Designing a minibinder against a calcineurin-like phosphoesterase domain

This site, on a calcineurin-like phosphoesterase domain-containing protein from Alphaproteobacteria, mixes exposed hydrophobic side chains with arginines and acidic residues. A binder has to cover the nonpolar patches while accommodating both kinds of charge beside them.

Target sequence: MTLPPVTLISAPRATAQPIDLGGESFLADPSGALIWPRRDTVLVADLHFEKGSAFARKGQLLPPYDSLETLIRLEDLVATWGPRRILCLGDSFHDRDGPARLDPLDRQRLARLVAAHDWIWITGNHDHGAAASLGGTVMDELLEAGVALRHEAAAAAADERLEISGHFHPKAILRVRGRRLSRRCFAGGRAPCGRDRLVLPAFGAYAGGLNALDPAVTRLFAGGFDVWATGDRAVHRLPSSRLDPDQSHVGGHRPSSGRAVQGAAVPGITSDADEA

Starting binder: MKKTPSEDIEEYLRRVEANKKERLLKTIGMQSTSIAEEIEDLLKKLEKIKKKPPKNSKKGEEVAKIQLKFILRELELLKRYIEELEKEIKKLQ

A model of the two together, with the target as the first chain:
Amino acid sequence: MTLPPVTLISAPRATAQPIDLGGESFLADPSGALIWPRRDTVLVADLHFEKGSAFARKGQLLPPYDSLETLIRLEDLVATWGPRRILCLGDSFHDRDGPARLDPLDRQRLARLVAAHDWIWITGNHDHGAAASLGGTVMDELLEAGVALRHEAAAAAADERLEISGHFHPKAILRVRGRRLSRRCFAGGRAPCGRDRLVLPAFGAYAGGLNALDPAVTRLFAGGFDVWATGDRAVHRLPSSRLDPDQSHVGGHRPSSGRAVQGAAVPGITSDADEA
Amino acid sequence: MKKTPSEDIEEYLRRVEANKKERLLKTIGMQSTSIAEEIEDLLKKLEKIKKKPPKNSKKGEEVAKIQLKFILRELELLKRYIEELEKEIKKLQ
Repeated sequence: MTLPPVTLISAPRATAQPIDLGGESFLADPSGALIWPRRDTVLVADLHFEKGSAFARKGQLLPPYDSLETLIRLEDLVATWGPRRILCLGDSFHDRDGPARLDPLDRQRLARLVAAHDWIWITGNHDHGAAASLGGTVMDELLEAGVALRHEAAAAAADERLEISGHFHPKAILRVRGRRLSRRCFAGGRAPCGRDRLVLPAFGAYAGGLNALDPAVTRLFAGGFDVWATGDRAVHRLPSSRLDPDQSHVGGHRPSSGRAVQGAAVPGITSDADEA
Repeated sequence: MKKTPSEDIEEYLRRVEANKKERLLKTIGMQSTSIAEEIEDLLKKLEKIKKKPPKNSKKGEEVAKIQLKFILRELELLKRYIEELEKEIKKLQ
């Protein structure tokens, strides 16, 4: 039996895939953004503005264009969906000096985008609330209608039906017609505590990722879970049992970071190694 | 009778599609503003160099190389802004 697709039409919005968790309905966009229709809200995780310049600044090199590319992706997302509210689920900048390193015109462009919306920056591990200089509202987390919005998965609050978070940058490794593909993905299912949990992929243009079958991700769920793997114009829901585990444990010892052994880049998907 | 989640999604998608042209025109306007600002910035930088050119010395040559790198970066940014504007305009066709 084939799953009933919601996105049958060639139009970009028709390619988004429904996610129903915790009694709420969302749309998974091919960009990696999550659309929350009942709250007129778009969620993005792990923008990582100015990641390239954080690595380049010692040599007096000109910064790469990673922030402009991420900003173009945000503008396209907003043009596509027209949300009233934008929630950024943490690590919006690579470090707390990232906003100061923005090209002045990119800062002005981002500030205009922020000013045009109800814009919320959830704090992450790296940005320390530095995004506040661009406008919008900074919060550690948001709990709304039984949905918790956090940077990193945490223990459930009372009455929490669903947690939405980022941080892990999940990628689905798939075997299609004998080839291995790596795609950014949403990961969603039942947490061990009994609530539902959804982890967003990284949105930033050059953000790396972690195999969705890495223990850091799988421990967030009570057992099997689903992924929504992003393609160029579509999103595909698959059970986690259909994913290809990376060879992170071959040879007896796990590398110090699972990210160091993740597979080859897929067109339009970057890894941490590609950005160094 | 309450709506099912899929009925809520379908209604939302219809509203989003109905307002598509207005949003695209707004986005094009914002992108056009960004291009104008980039051009103004580039012109200001070029006028500054014209009024205070680098000296004909080793130190002046190093200053000139840095200025050229910044101008080339600004041209690359402008090119990317123009490409994105073109893509958004094509969505109206």

The 93-residue binder meets the target with two helices. All structures and outcomes here are computational predictions, and none comes from an assay. Each trial makes substitutions in the template, meaning the best binder so far, and is compared with it.

1. Arg23Pro + Thr33Val + Arg80Tyr greatly lowers predicted affinity relative to the template. No reliable pose emerges. In the template, binder Arg23 hydrogen-bonds to the backbone of target Ala79 and Thr80, binder Thr33 grazes target Arg112, and binder Arg80 forms a salt bridge with target Glu69. Proline may disrupt the first helix, but the three effects cannot be separated.

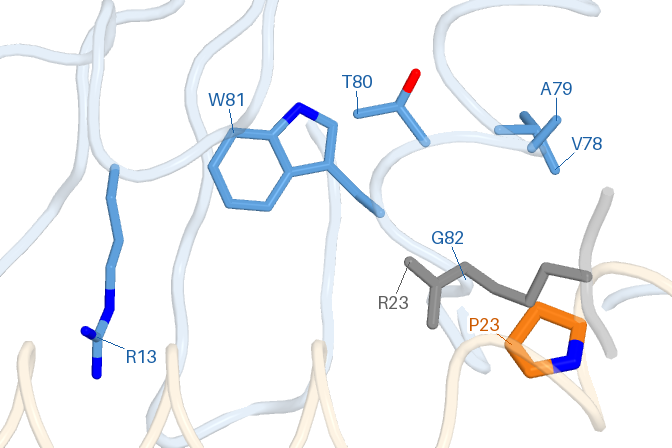
Arg23Pro near target Ala79, Thr80 and Trp81, with the old side chain gray, the new one orange and target residues blue. In every panel, a dashed line is a polar contact in that particular model; the text counts only contacts that most of the models share.

2. With Thr27Val in place, predicted binding is stronger than for the template. Threonine rests against target Ala79, whereas valine also reaches Val78. Exchanging a hydroxyl for a methyl keeps the shape and probably suits this nonpolar patch. Nearby, binder Gln31 gains a hydrogen bond to target Glu75. This variant becomes the template.

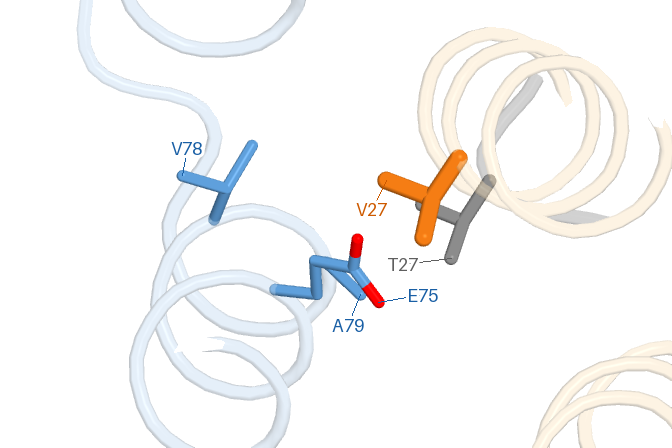
Thr27Val beside target Glu75, Val78 and Ala79.

3. The binder with Val27Ser + Glu88Ala is predicted to underperform the template. Serine only brushes target Ala79 and leaves Val78, and binder Gln31 loses its hydrogen bond. Alanine removes an acid from beside target Asp76 but makes no lasting contact. Lost packing at position 27 is the likelier cause, though neither change is tested alone.

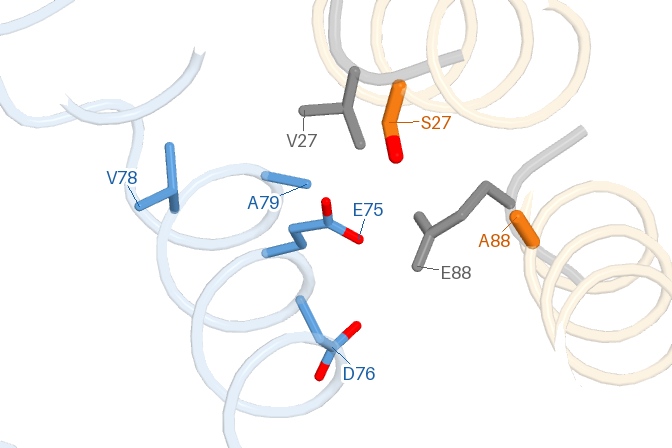
Val27Ser + Glu88Ala with target Glu75, Asp76, Val78 and Ala79.

4. Asp8Lys sharply decreases predicted affinity. Aspartate forms a salt bridge with target Arg38, while lysine finds no steady partner. The pose shifts, and binder Ile66 and Phe70 leave target Leu61. A positive charge near the arginine is plausibly repelled.

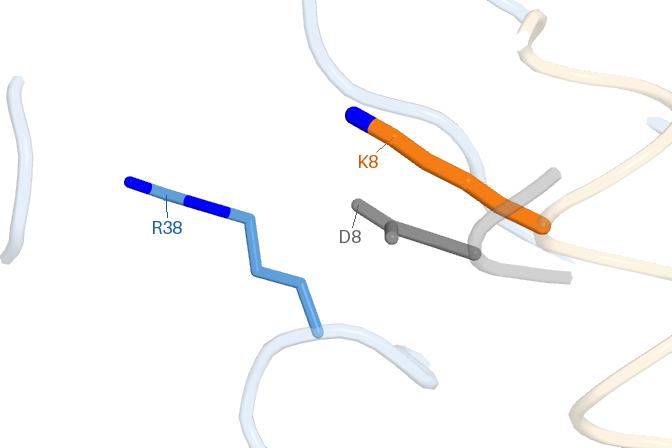
Asp8Lys near target Arg38.

5. With Val16Tyr, modelled binding is much weaker. Valine lies lightly against target Pro12, Thr80 and Trp81, and the tyrosine variant has no dependable pose. There may be too little room for an aromatic ring.

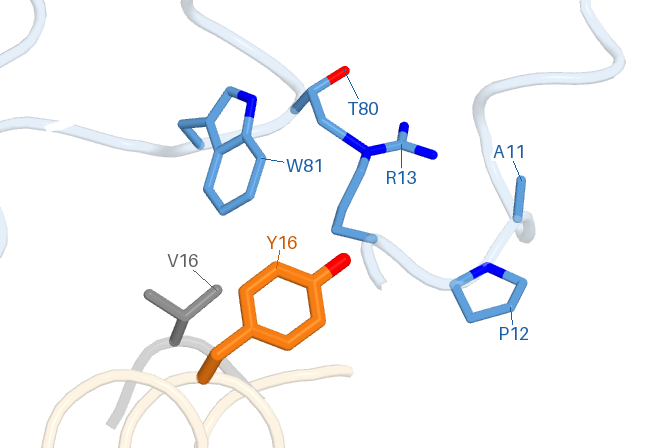
Val16Tyr among target Pro12, Thr80 and Trp81.

6. The Glu37Met binder falls far below the template in predicted binding. Glutamate's salt bridge to target Arg112 gives way to methionine packing on target Leu105. The pose moves, binder Met30 loses target Arg112 and Leu113, and binder Gln31 loses target Glu75. The new nonpolar contact apparently cannot replace the charge pair.

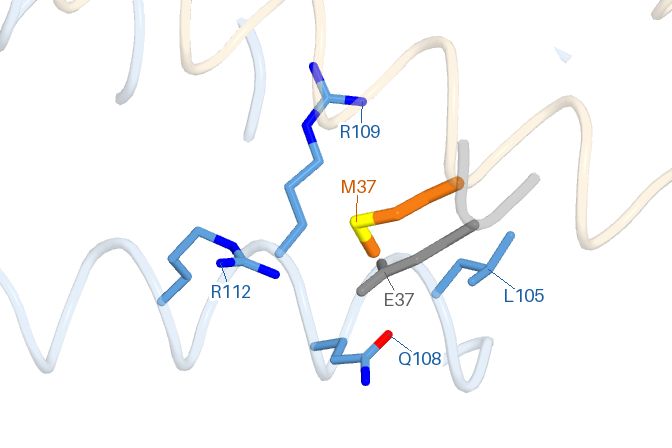
Glu37Met with target Leu105, Arg109 and Arg112.

7. Glu37Asn also greatly reduces predicted affinity. Asparagine settles against target Leu105 in place of the Arg112 salt bridge, the pose shifts, and binder Met30 and Gln31 lose the same partners. A polar and a nonpolar neutral residue fare alike, suggesting that the charge helps position this helix.

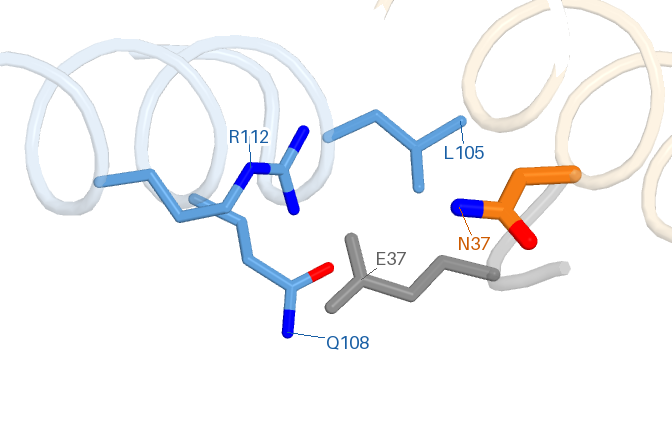
Glu37Asn with target Leu105, Gln108 and Arg112.

8. With Arg23Asn + Arg73His, computed binding is stronger. Asn23 gives up arginine's hydrogen bonds to the target backbone and lies against target Ala79 and Gly82. His73 retains arginine's contact with target Leu62, adds packing on Pro63 and Tyr65, and hydrogen-bonds to Tyr65 and Asp103. A compact polar ring seems well suited to these loops, although either substitution could be responsible. Both enter the template.

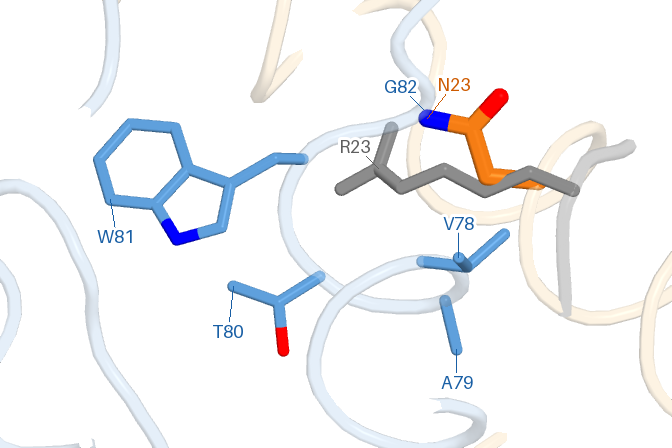
Arg23Asn beside target Ala79, Trp81 and Gly82.

9. The binder with Ser34Asn + Ile66Trp roughly matches the template in predicted binding. Asparagine, like serine, touches target Arg109 and hydrogen-bonds to Arg112. Tryptophan reaches target Leu61, where isoleucine has no steady contact, while the first helix loses its contacts with target Arg13. These changes may offset each other, and neither substitution is kept.

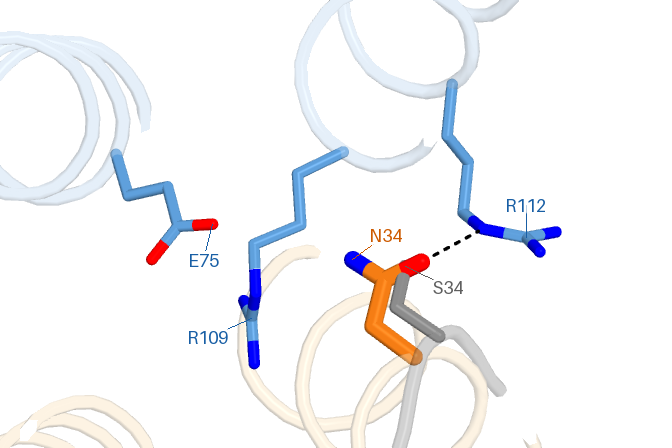
Ser34Asn with target Glu75, Arg109 and Arg112.

10. Ile9Met + Tyr12Gly + Tyr81Trp decreases predicted affinity. Met9 keeps isoleucine's partners and adds target Phe26. Gly12, however, loses the ring that covers target Leu27, Ile35, Pro37 and Trp81. Tryptophan at binder position 81 gains target Val6 but gives up Leu68 and the hydrogen bond to Asp106, and the pose shifts. Losing either tyrosine could explain the decline.

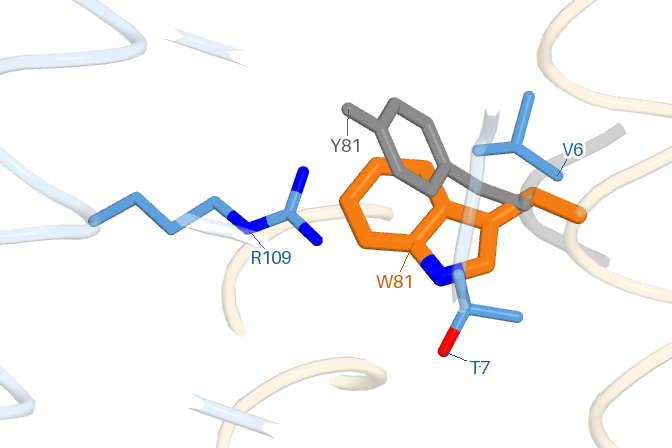
Tyr81Trp near target Val6, Thr7 and Arg109, with the old binder laid onto the new pose.

11. With Met30Glu + Glu37Asp + Glu84Leu, predicted binding is far weaker. Glu30 trades methionine's packing on target Arg112 and Leu113 for a salt bridge to Arg112. Asp37 loses its own bridge to that arginine, while Leu84 touches target Ile72 as glutamate does. The pose shifts. Charge at position 37 may need glutamate's reach, but no single change is isolated.

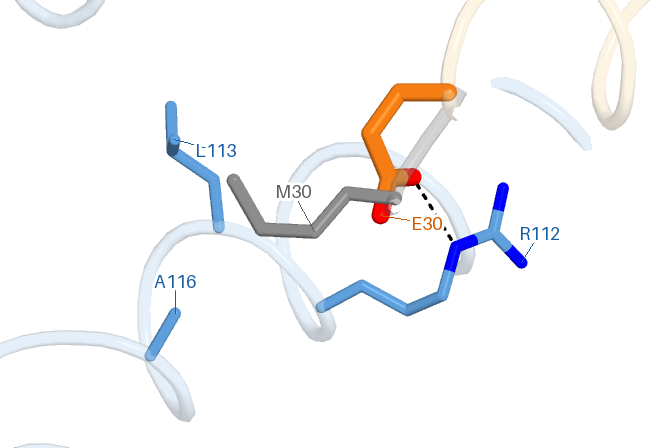
Met30Glu beside target Arg112, Leu113 and Ala116.

12. The binder with Asp8Ile + Glu38Ala + Ile89Val is predicted to outbind the template. Asp8 has no steady contact in this template, and isoleucine only grazes target Pro37 and Arg38. Ala38 stays against target Leu105 but gives up a salt bridge to Arg109. Position 89 has no lasting contact either way. Binder Glu74 gains packing on target Leu105, and binder Tyr81 gains hydrogen bonds to the backbone of target Leu105 and Asp106. The smaller alanine may let the helices settle there, but credit cannot be assigned. All three are carried forward.

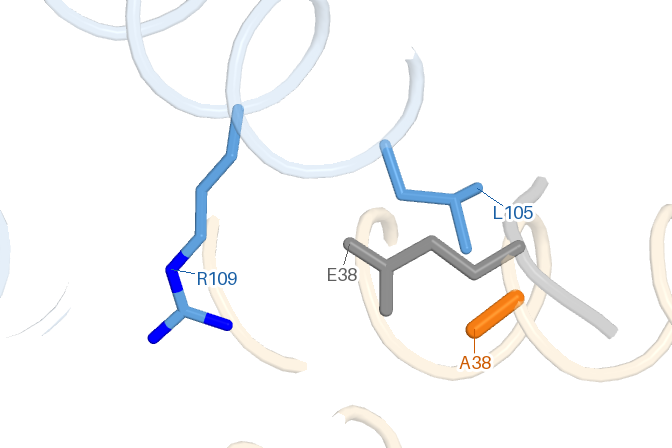
Glu38Ala with target Leu105 and Arg109.

13. Ser34Asn + Glu74Tyr lowers predicted affinity. Asparagine preserves serine's hydrogen bond to target Arg112, and tyrosine lies against target Leu105 as glutamate does. The contacts do not explain the loss, though the even result with Ser34Asn in trial 9 points tentatively to the tyrosine.

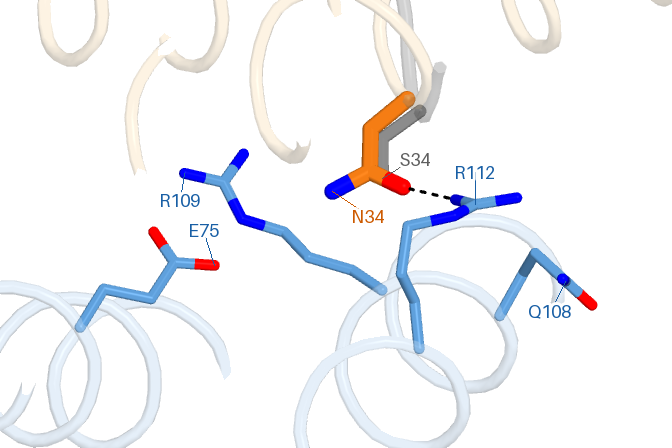
Ser34Asn among target Gln108, Arg109 and Arg112.

14. With Glu62Asp + Glu76Lys, modelled binding is about the same. Neither acid at binder position 62 holds a target contact, and Lys76 rests on target Tyr65 just as glutamate does. Binder Arg80 exchanges Tyr65 for a salt bridge with target Glu69. Charge at position 76 seems to matter little, and the template is unchanged.

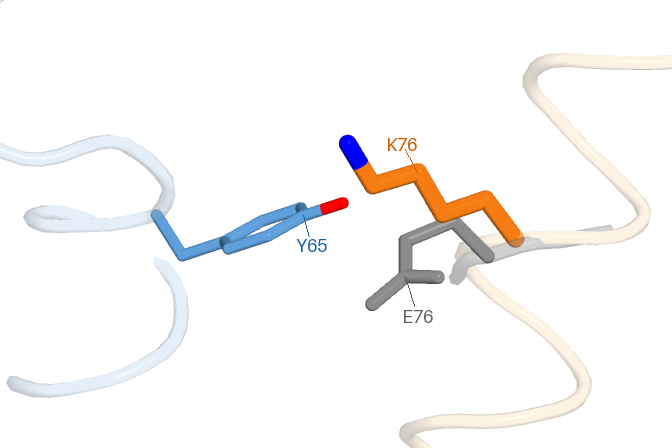
Glu76Lys beside target Tyr65.

15. The binder with Glu74Tyr alone is predicted to underperform the template. Position 74 still touches target Leu105, but binder His73 loses its packing and hydrogen bond with target Tyr65, and binder Leu77 leaves target Asp103. The bulky ring may unsettle its neighbours, and could account for the loss in trial 13.

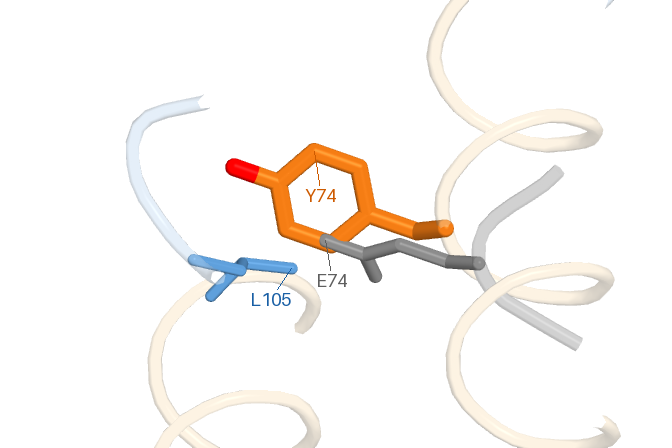
Glu74Tyr beside target Leu105.

16. Arg15Lys leaves predicted affinity about level. Both side chains form a salt bridge with target Asp40, so either positive group appears to serve. The template keeps arginine.

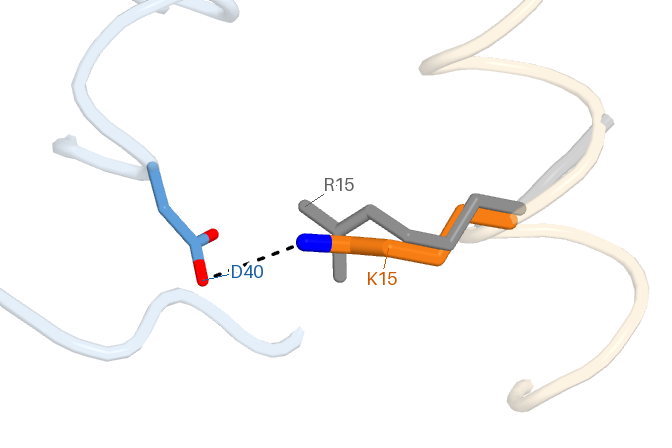
Arg15Lys with target Asp40.

17. With Ile9Val + Gln31Met + Glu74Tyr, computed binding is much weaker. The shorter Val9 keeps target Leu27 but loses Ser25 and Pro37. Met31 loses glutamine's hydrogen bond to target Glu75. Tyr74 stays on target Leu105, and binder His73 again loses its hydrogen bond to target Tyr65. The drop exceeds that of Glu74Tyr alone, so one or both of the other substitutions probably contribute.

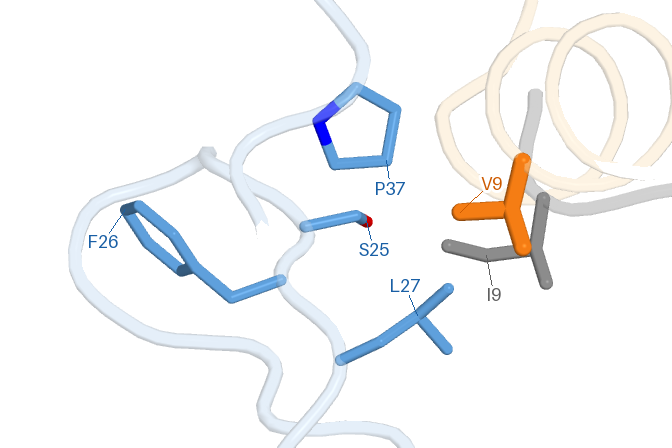
Ile9Val near target Ser25, Leu27 and Pro37.

The best design comes from trial 12 and carries Asp8Ile + Arg23Asn + Thr27Val + Glu38Ala + Arg73His + Ile89Val. Its modelled interface is confident, and it is predicted to bind far better than the starting binder.

Final binder: MKKTPSEIIEEYLRRVEANKKENLLKVIGMQSTSIAEAIEDLLKKLEKIKKKPPKNSKKGEEVAKIQLKFILHELELLKRYIEELEKEVKKLQ

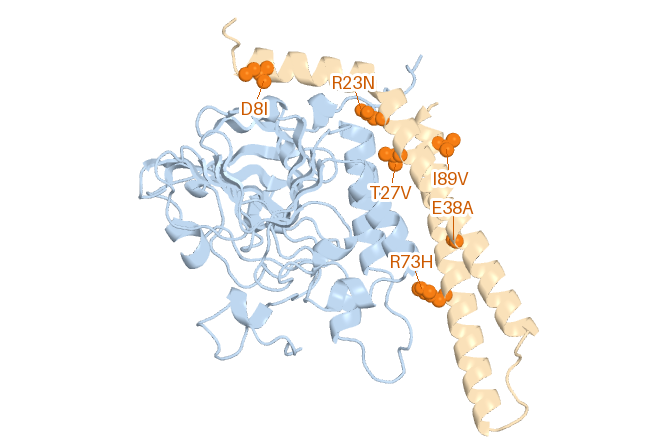
The final complex, with the target pale blue, the binder pale orange and side chains that differ from the start as orange spheres.

On the binder's first helix, the predictions favor nonpolar side chains of fitting size: Ile9 and Tyr12 around target Pro37, a compact Val16 by target Trp81, Val27 on target Val78 and Ala79, and Met30 on target Leu113. Among the polar contacts, the best supported is binder Glu37 paired with target Arg112. Binder Gln31 hydrogen-bonds to target Glu75, and position 15 can offer either arginine or lysine to target Asp40.

On the second helix, they favor rings that both pack and hydrogen-bond, with His73 at target Tyr65 and Asp103, and Tyr81 at target Leu68 and Asp106. Support for these, as for binder Ile9, Tyr12, Asn23, Met30, Gln31 and Ala38, comes from combined substitutions and is less certain.

The predictions argue against lysine at binder position 8, tyrosine at 16 or 74, and neutral replacements for Glu37. More tentatively, they disfavor proline or glycine within the first helix and smaller side chains at positions 9 and 27.